User: What surface does this minibinder cover on its target, the UPF0235 protein A11Q_525 from Pseudobdellovibrionaceae?

Target sequence: MKLKVLIQPNAKKSEAIGLHDGAVKIKIKAPPVDGAANEALIAFISKTLSIPKKNVTILHGHTGRNKLLEIDYDANVDDVIRLLCQDR

Starting binder: MKKKNNSQSIYYIEMLKILKRMISILDGRQSVLINQLIEVIDELEKNPGSEELKIRKKKIKKELKKLDHIDQILMKRYQEVKEQQKQSQ

In silico complex, binder last:
Amino acid sequence: MKLKVLIQPNAKKSEAIGLHDGAVKIKIKAPPVDGAANEALIAFISKTLSIPKKNVTILHGHTGRNKLLEIDYDANVDDVIRLLCQDR
Amino acid sequence: MKKKNNSQSIYYIEMLKILKRMISILDGRQSVLINQLIEVIDELEKNPGSEELKIRKKKIKKELKKLDHIDQILMKRYQEVKEQQKQSQ
């Protein structure tokens, strides 16, 4: 499945905080160096969905805040958004 | 000293407004192009041999890379101006 994300680096905790224009807005605990932010994003998705990191691919936006992900996960976009934004 | 400090405050406020507007416009443009990219990828899954779709995908990705670069510049400038404003207070 494909997921649009908008990242916000330099966060104290990685968490999804809602939707913005059809993209999941995700705070990332990483400096604004794109490599570190990408690794933290993949780790966040992998951990939250309980899937291997190899199942999360950045299709677009390796150097930008607006990213398109391919997630090898058997669920629709709405269910994934709900799981990512779930309070604990 | 007072007039100079007030002029600096006004410049930082206006610069942040301009940068925020530019970033917002850029985010909107990127959102449209990413939606188009999703559509082309989905069409390629149905018709993997289409050279027309492959060319469209490549063009969209190239434009998105340009917008990513501009976004990176604007975000960096926004944080720099915001830090300068903080130091001037």

Model: Two binder helices lie across a patch of strands and loops. The target's strands present K2, K4, H60, N66 and L68, and a neighbouring loop carries G64 and R65. All structures and outcomes here come from computer prediction, so real binding may differ.

User: For the first round, does D42->M/K61->L/L64->T bring about stronger binding than the starting design's?

Model: No, predicted binding weakens greatly, and the binder has no reliable placement. Originally, D42 forms a salt bridge with target K2, K61 grazes target L59, and L64 rests on target H60. Losing the charge pair or the leucine's bulk could matter, but the edits cannot be judged separately.

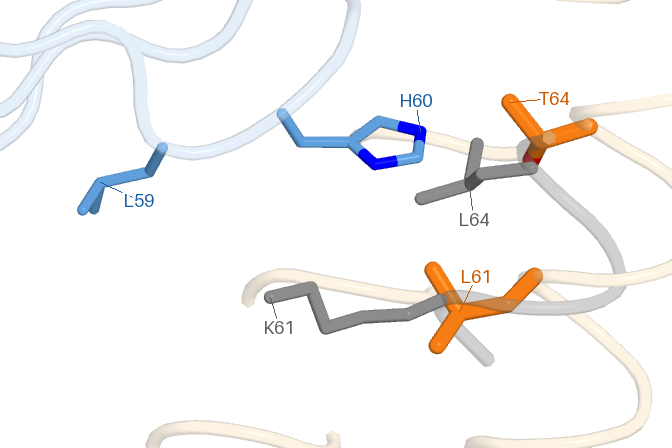
Binder edits L64->T and K61->L near target L59 and H60, with old side chains gray, new ones orange and target residues blue. The close-ups each come from a single predicted structure, whose polar contacts are dashed; only those that persist from model to model count as bonds in the text.

User: Does I34->L impair binding?

Model: No, it improves predicted binding. In the first helix, isoleucine touches target K4, H60, N66 and L68. Leucine keeps only K4, while binder L37 gains contact with target H60. Branching farther from the backbone may let the helix settle more comfortably. This becomes the best design so far.

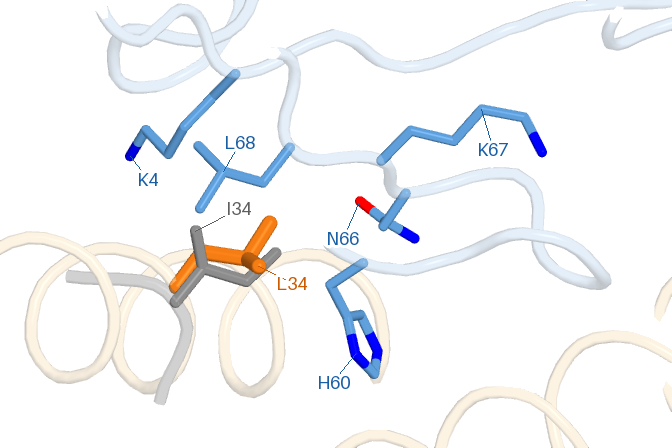
Binder edit I34->L among target K4, H60, N66 and L68.

User: How does I38->L affect recognition of the target?

Model: Predicted recognition suffers badly. One turn along the helix, isoleucine lies against target K2 and L68; leucine touches both and adds K4. The contacts don't explain the loss, though this spot may need isoleucine's particular shape.

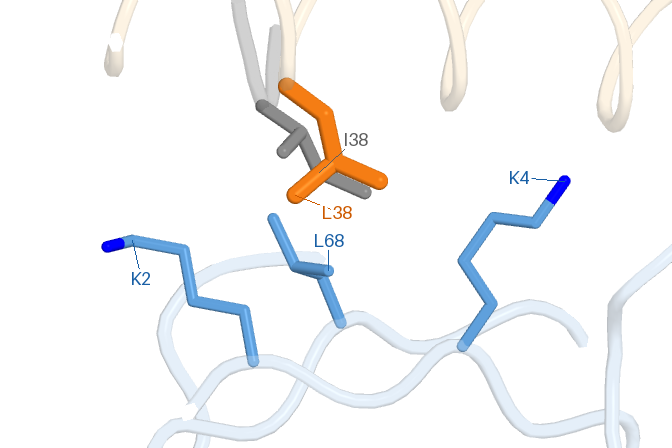
Binder edit I38->L beside target K2, K4 and L68.

User: Does K61->V strengthen the binder's hold?

Model: No, predicted binding stays roughly where it is. This second-helix lysine only brushes target L59 and H60, and valine brushes just H60, so there seems little to lose. Lysine stays.

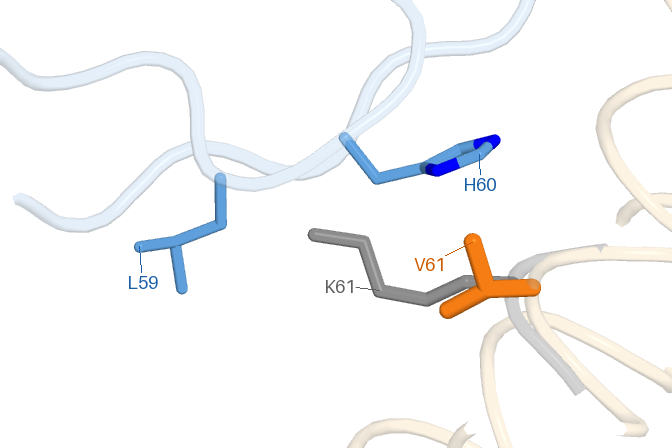
Binder edit K61->V near target L59 and H60.

User: Does Q30->S hurt or help?

Model: Neither, by prediction. Glutamine and the smaller serine both sit against target N66, suggesting that a short polar side chain suffices. The edit is not kept.

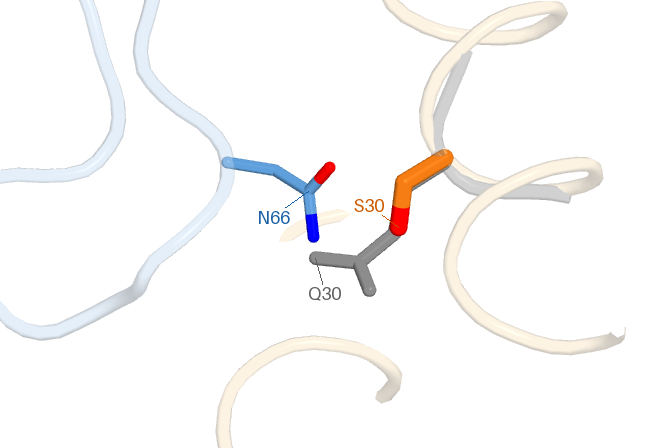
Binder edit Q30->S beside target N66.

User: If the best design so far acquires S31->I, which way would binding move?

Model: Downward, the model suggests. Serine hydrogen-bonds to target K4 and the backbone of target D21. Isoleucine can make neither bond and instead leans on target D21 and A23, while binder N35 packs against target K4. That packing probably cannot replace the polar bonds.

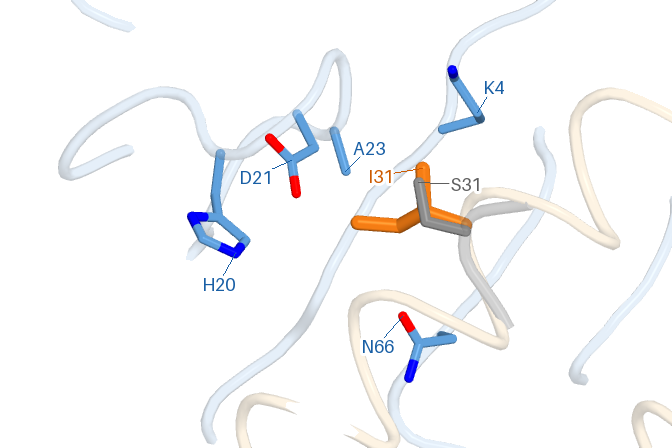
Binder edit S31->I near target K4, D21 and A23.

User: Does K61->E give stronger binding than the best design so far?

Model: No, computed binding is about equal. Glutamate rests against target H60, which lysine only skims, but neither that nor the reversed charge brings a benefit. Lysine stays.

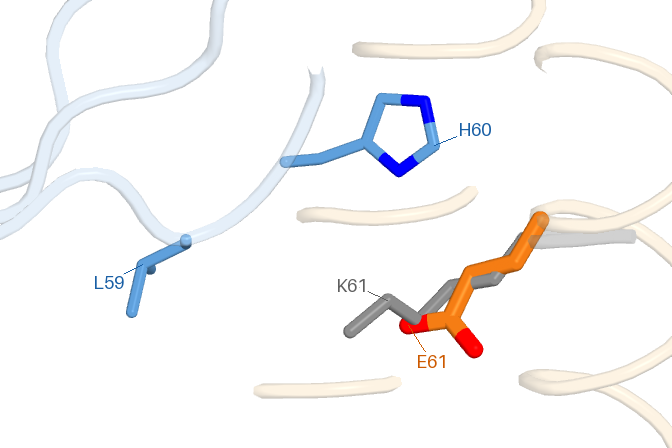
Binder edit K61->E near target L59 and H60.

User: Does I23->W impair binding?

Model: Yes, predicted binding is severely impaired. Isoleucine in the first helix hardly reaches target R65, whereas tryptophan presses against it. Aromatic rings often pair well with arginine, so the contact alone doesn't explain this. The bulk may crowd a residue that also forms salt bridges with binder D27 and D71.

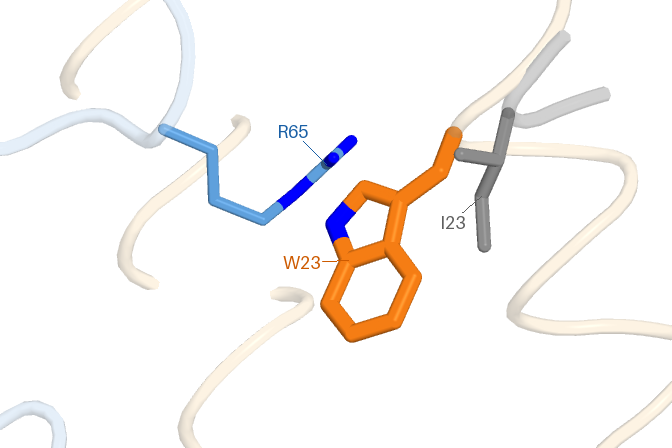
Binder edit I23->W beside target R65.

User: What does N35->K/L37->V/M75->H do to recognition?

Model: It suffers greatly in the prediction, which finds no dependable binding arrangement. Beforehand, N35 hydrogen-bonds to target K4, L37 covers target H60 and L68, and M75 lies on target R65. Lysine could repel K4, valine has less reach, and histidine is more polar than methionine, but no single edit can be blamed.

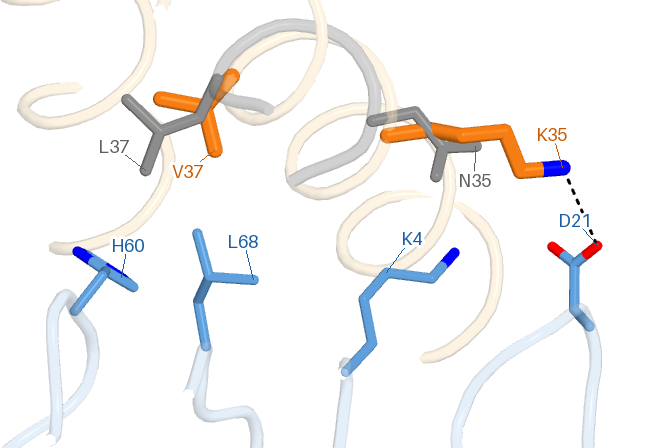
Binder edits L37->V and N35->K near target K4, H60 and L68.

User: Does L34->D strengthen the hold?

Model: No, predicted binding gets much weaker. Aspartate keeps leucine's contact with target K4 and adds a hydrogen bond to target H60. Binder D68 also gains contacts with target G61, H62 and T63. However, binder S31 loses its bond to target D21, and binder L37 leaves target H60. Burying a charge in a hydrophobic position probably costs more than the new bonds repay.

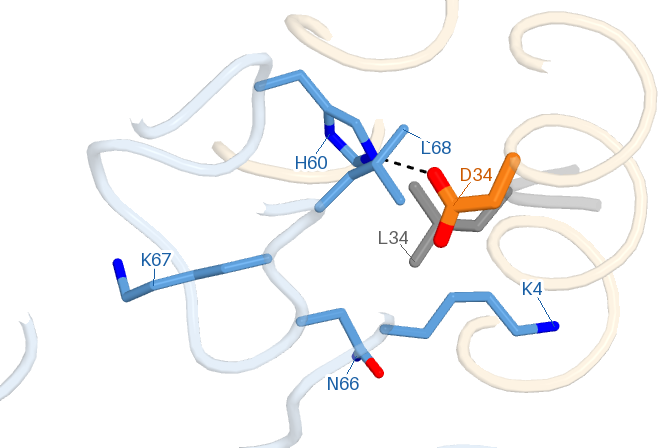
Binder edit L34->D among target K4, H60, N66 and L68.

User: Does D27->E/N35->Y/D71->S hurt or help?

Model: It hurts predicted binding heavily, leaving the binder's position uncertain. Before the edits, D27 and D71 both form salt bridges with target R65, D27 also touches target L6 and hydrogen-bonds to target N66, and N35 bonds to target K4. Serine removes a charge, glutamate lengthens an acid and tyrosine adds bulk; any could disrupt this network.

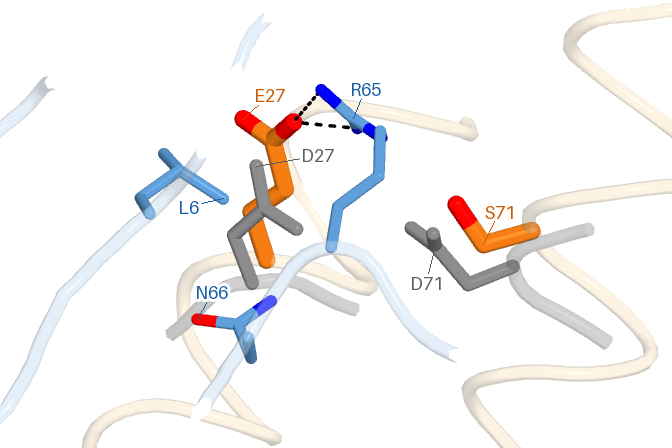
Binder edits D27->E and D71->S near target L6, R65 and N66.

User: Which way would D68->E move binding?

Model: Upward, according to the prediction. In the second helix, aspartate hydrogen-bonds to target H60 and touches target G64. Glutamate keeps the bond and gives up G64, while binder K61 settles against H60. The extra reach may ease the bond's geometry, and glutamate generally suits helices better. It joins L34 in the best design so far.

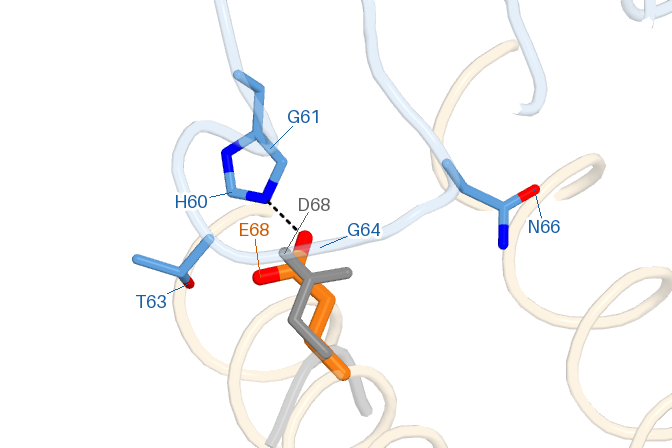
Binder edit D68->E near target H60 and G64.

User: Does Q30->M bring about stronger binding?

Model: No, modelled binding weakens. In the current design, glutamine both touches and hydrogen-bonds to target N66; methionine only touches it. Since serine is tolerated earlier without that bond, the trouble may be a greasy side chain in a polar setting.

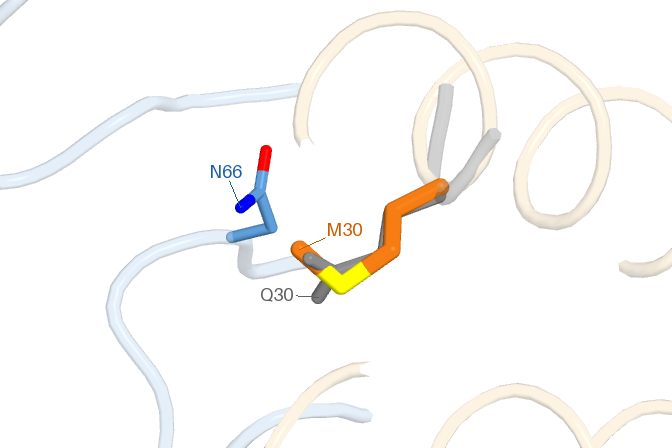
Binder edit Q30->M beside target N66.

User: Does S31->N/Q72->N/M75->F impair binding?

Model: No, predicted binding improves. N31 preserves serine's hydrogen bonds to target K4 and the D21 backbone, and N72 preserves glutamine's bond to the backbone of target T63. F75 lies on target R65, as methionine does, and also reaches target P9. A flat ring suits both arginine and proline, but the gain belongs to the edits as a group. All three enter the best design so far.

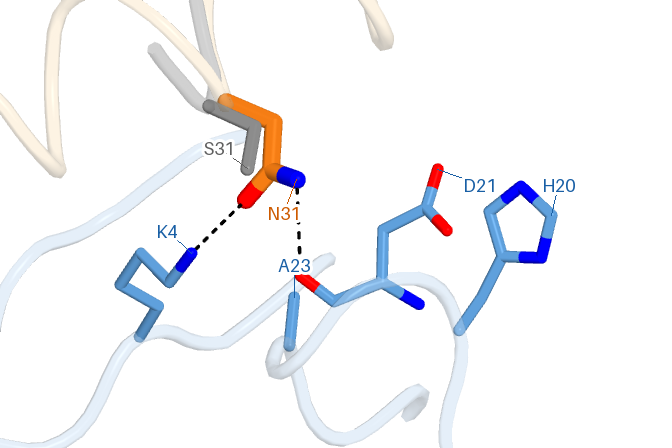
Binder edit S31->N near target K4, D21 and A23.

User: How does Q30->E affect recognition?

Model: Predicted recognition looks essentially the same. Glutamate stays against target N66 without glutamine's hydrogen bond, so polarity seems to matter more here than that bond. Glutamine stays.

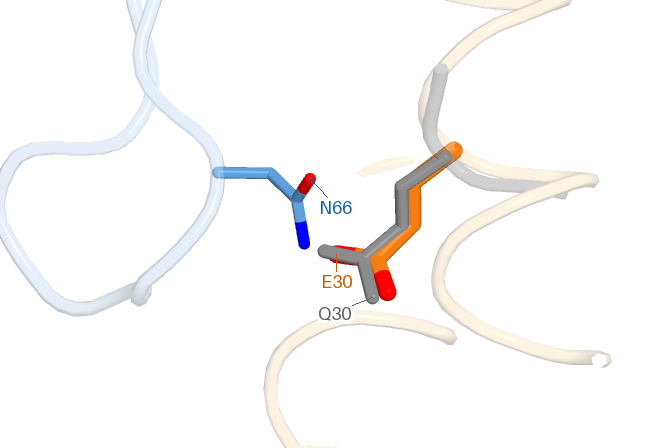
Binder edit Q30->E beside target N66.

User: Does K61->V strengthen the hold in this updated design?

Model: No, computed binding hardly moves. Lysine now rests on target H60; valine makes only glancing contact, while binder E68 packs against that histidine, perhaps compensating. The edit is not kept.

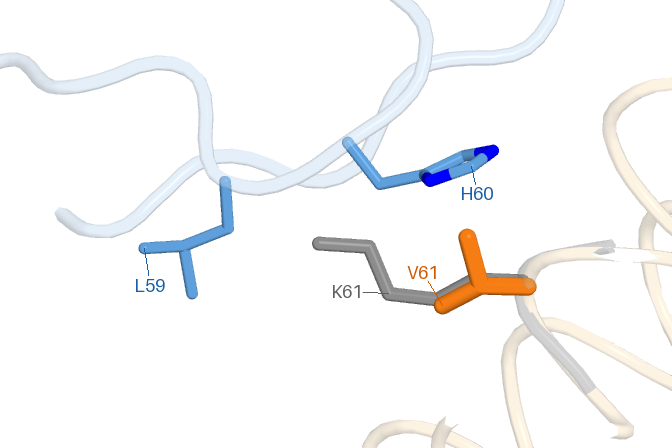
Binder edit K61->V near target L59 and H60.

User: Does Q79->E hurt or help?

Model: Neither, as modelled. Far along the second helix, glutamine just skims target P9 and N10, and glutamate makes no lasting contact. The position appears peripheral, and glutamine stays.

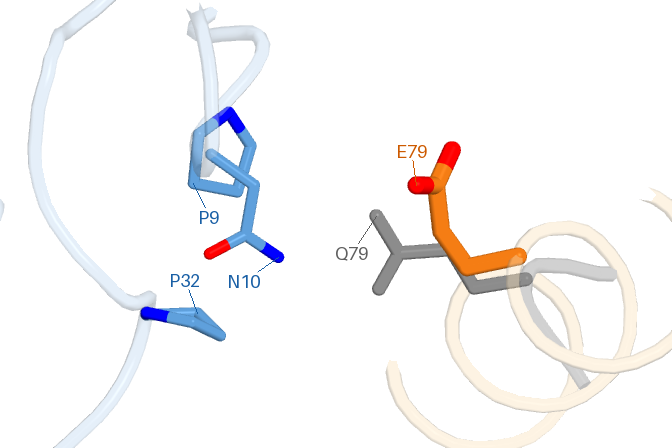
Binder edit Q79->E near target P9 and N10.

User: Which design is best overall, and what does this target want from a binder?

Model: The best carries S31->N/I34->L/D68->E/Q72->N/M75->F. It is predicted to bind far better than the start, with a confidently modelled interface.

Final binder: MKKKNNSQSIYYIEMLKILKRMISILDGRQNVLLNQLIEVIDELEKNPGSEELKIRKKKIKKELKKLEHIDNILFKRYQEVKEQQKQSQ

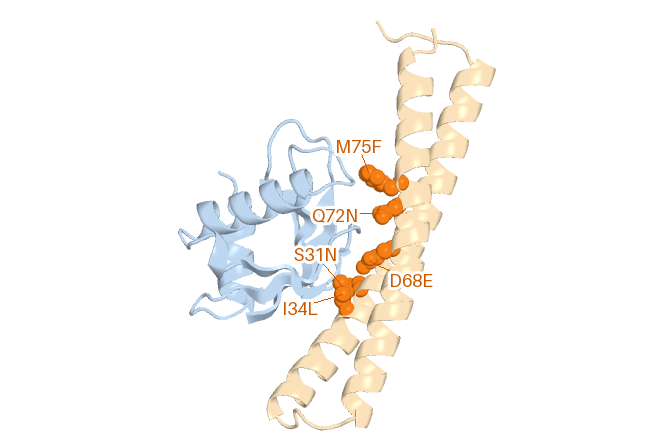
The final complex, with the target pale blue, the binder pale orange and side chains that differ from the start as orange spheres.

The predictions favor a closely fitted hydrophobic centre on the binder: leucine at 34 against target K4, isoleucine at 38 against target K2, K4 and L68, and leucines at 37 and 64 on target H60.

Around it, the favored design pairs acids with the target's positive charges: binder D27 and D71 with target R65, and binder D42 and E45 with target K2. Small polar residues at binder 31 and 35 hydrogen-bond to target K4, glutamate at 68 bonds to target H60, N72 reaches the backbone of target T63, and F75 covers target P9 and R65. Support for many of these comes only from contacts or combined edits. Binder positions 61 and 79 appear forgiving, as does 30 if kept polar.

On the binder, the predictions argue against aspartate at 34, leucine at 38, tryptophan at 23, and hydrophobic replacements at 30 or 31. Shape and polarity appear to count for more than simply adding contacts.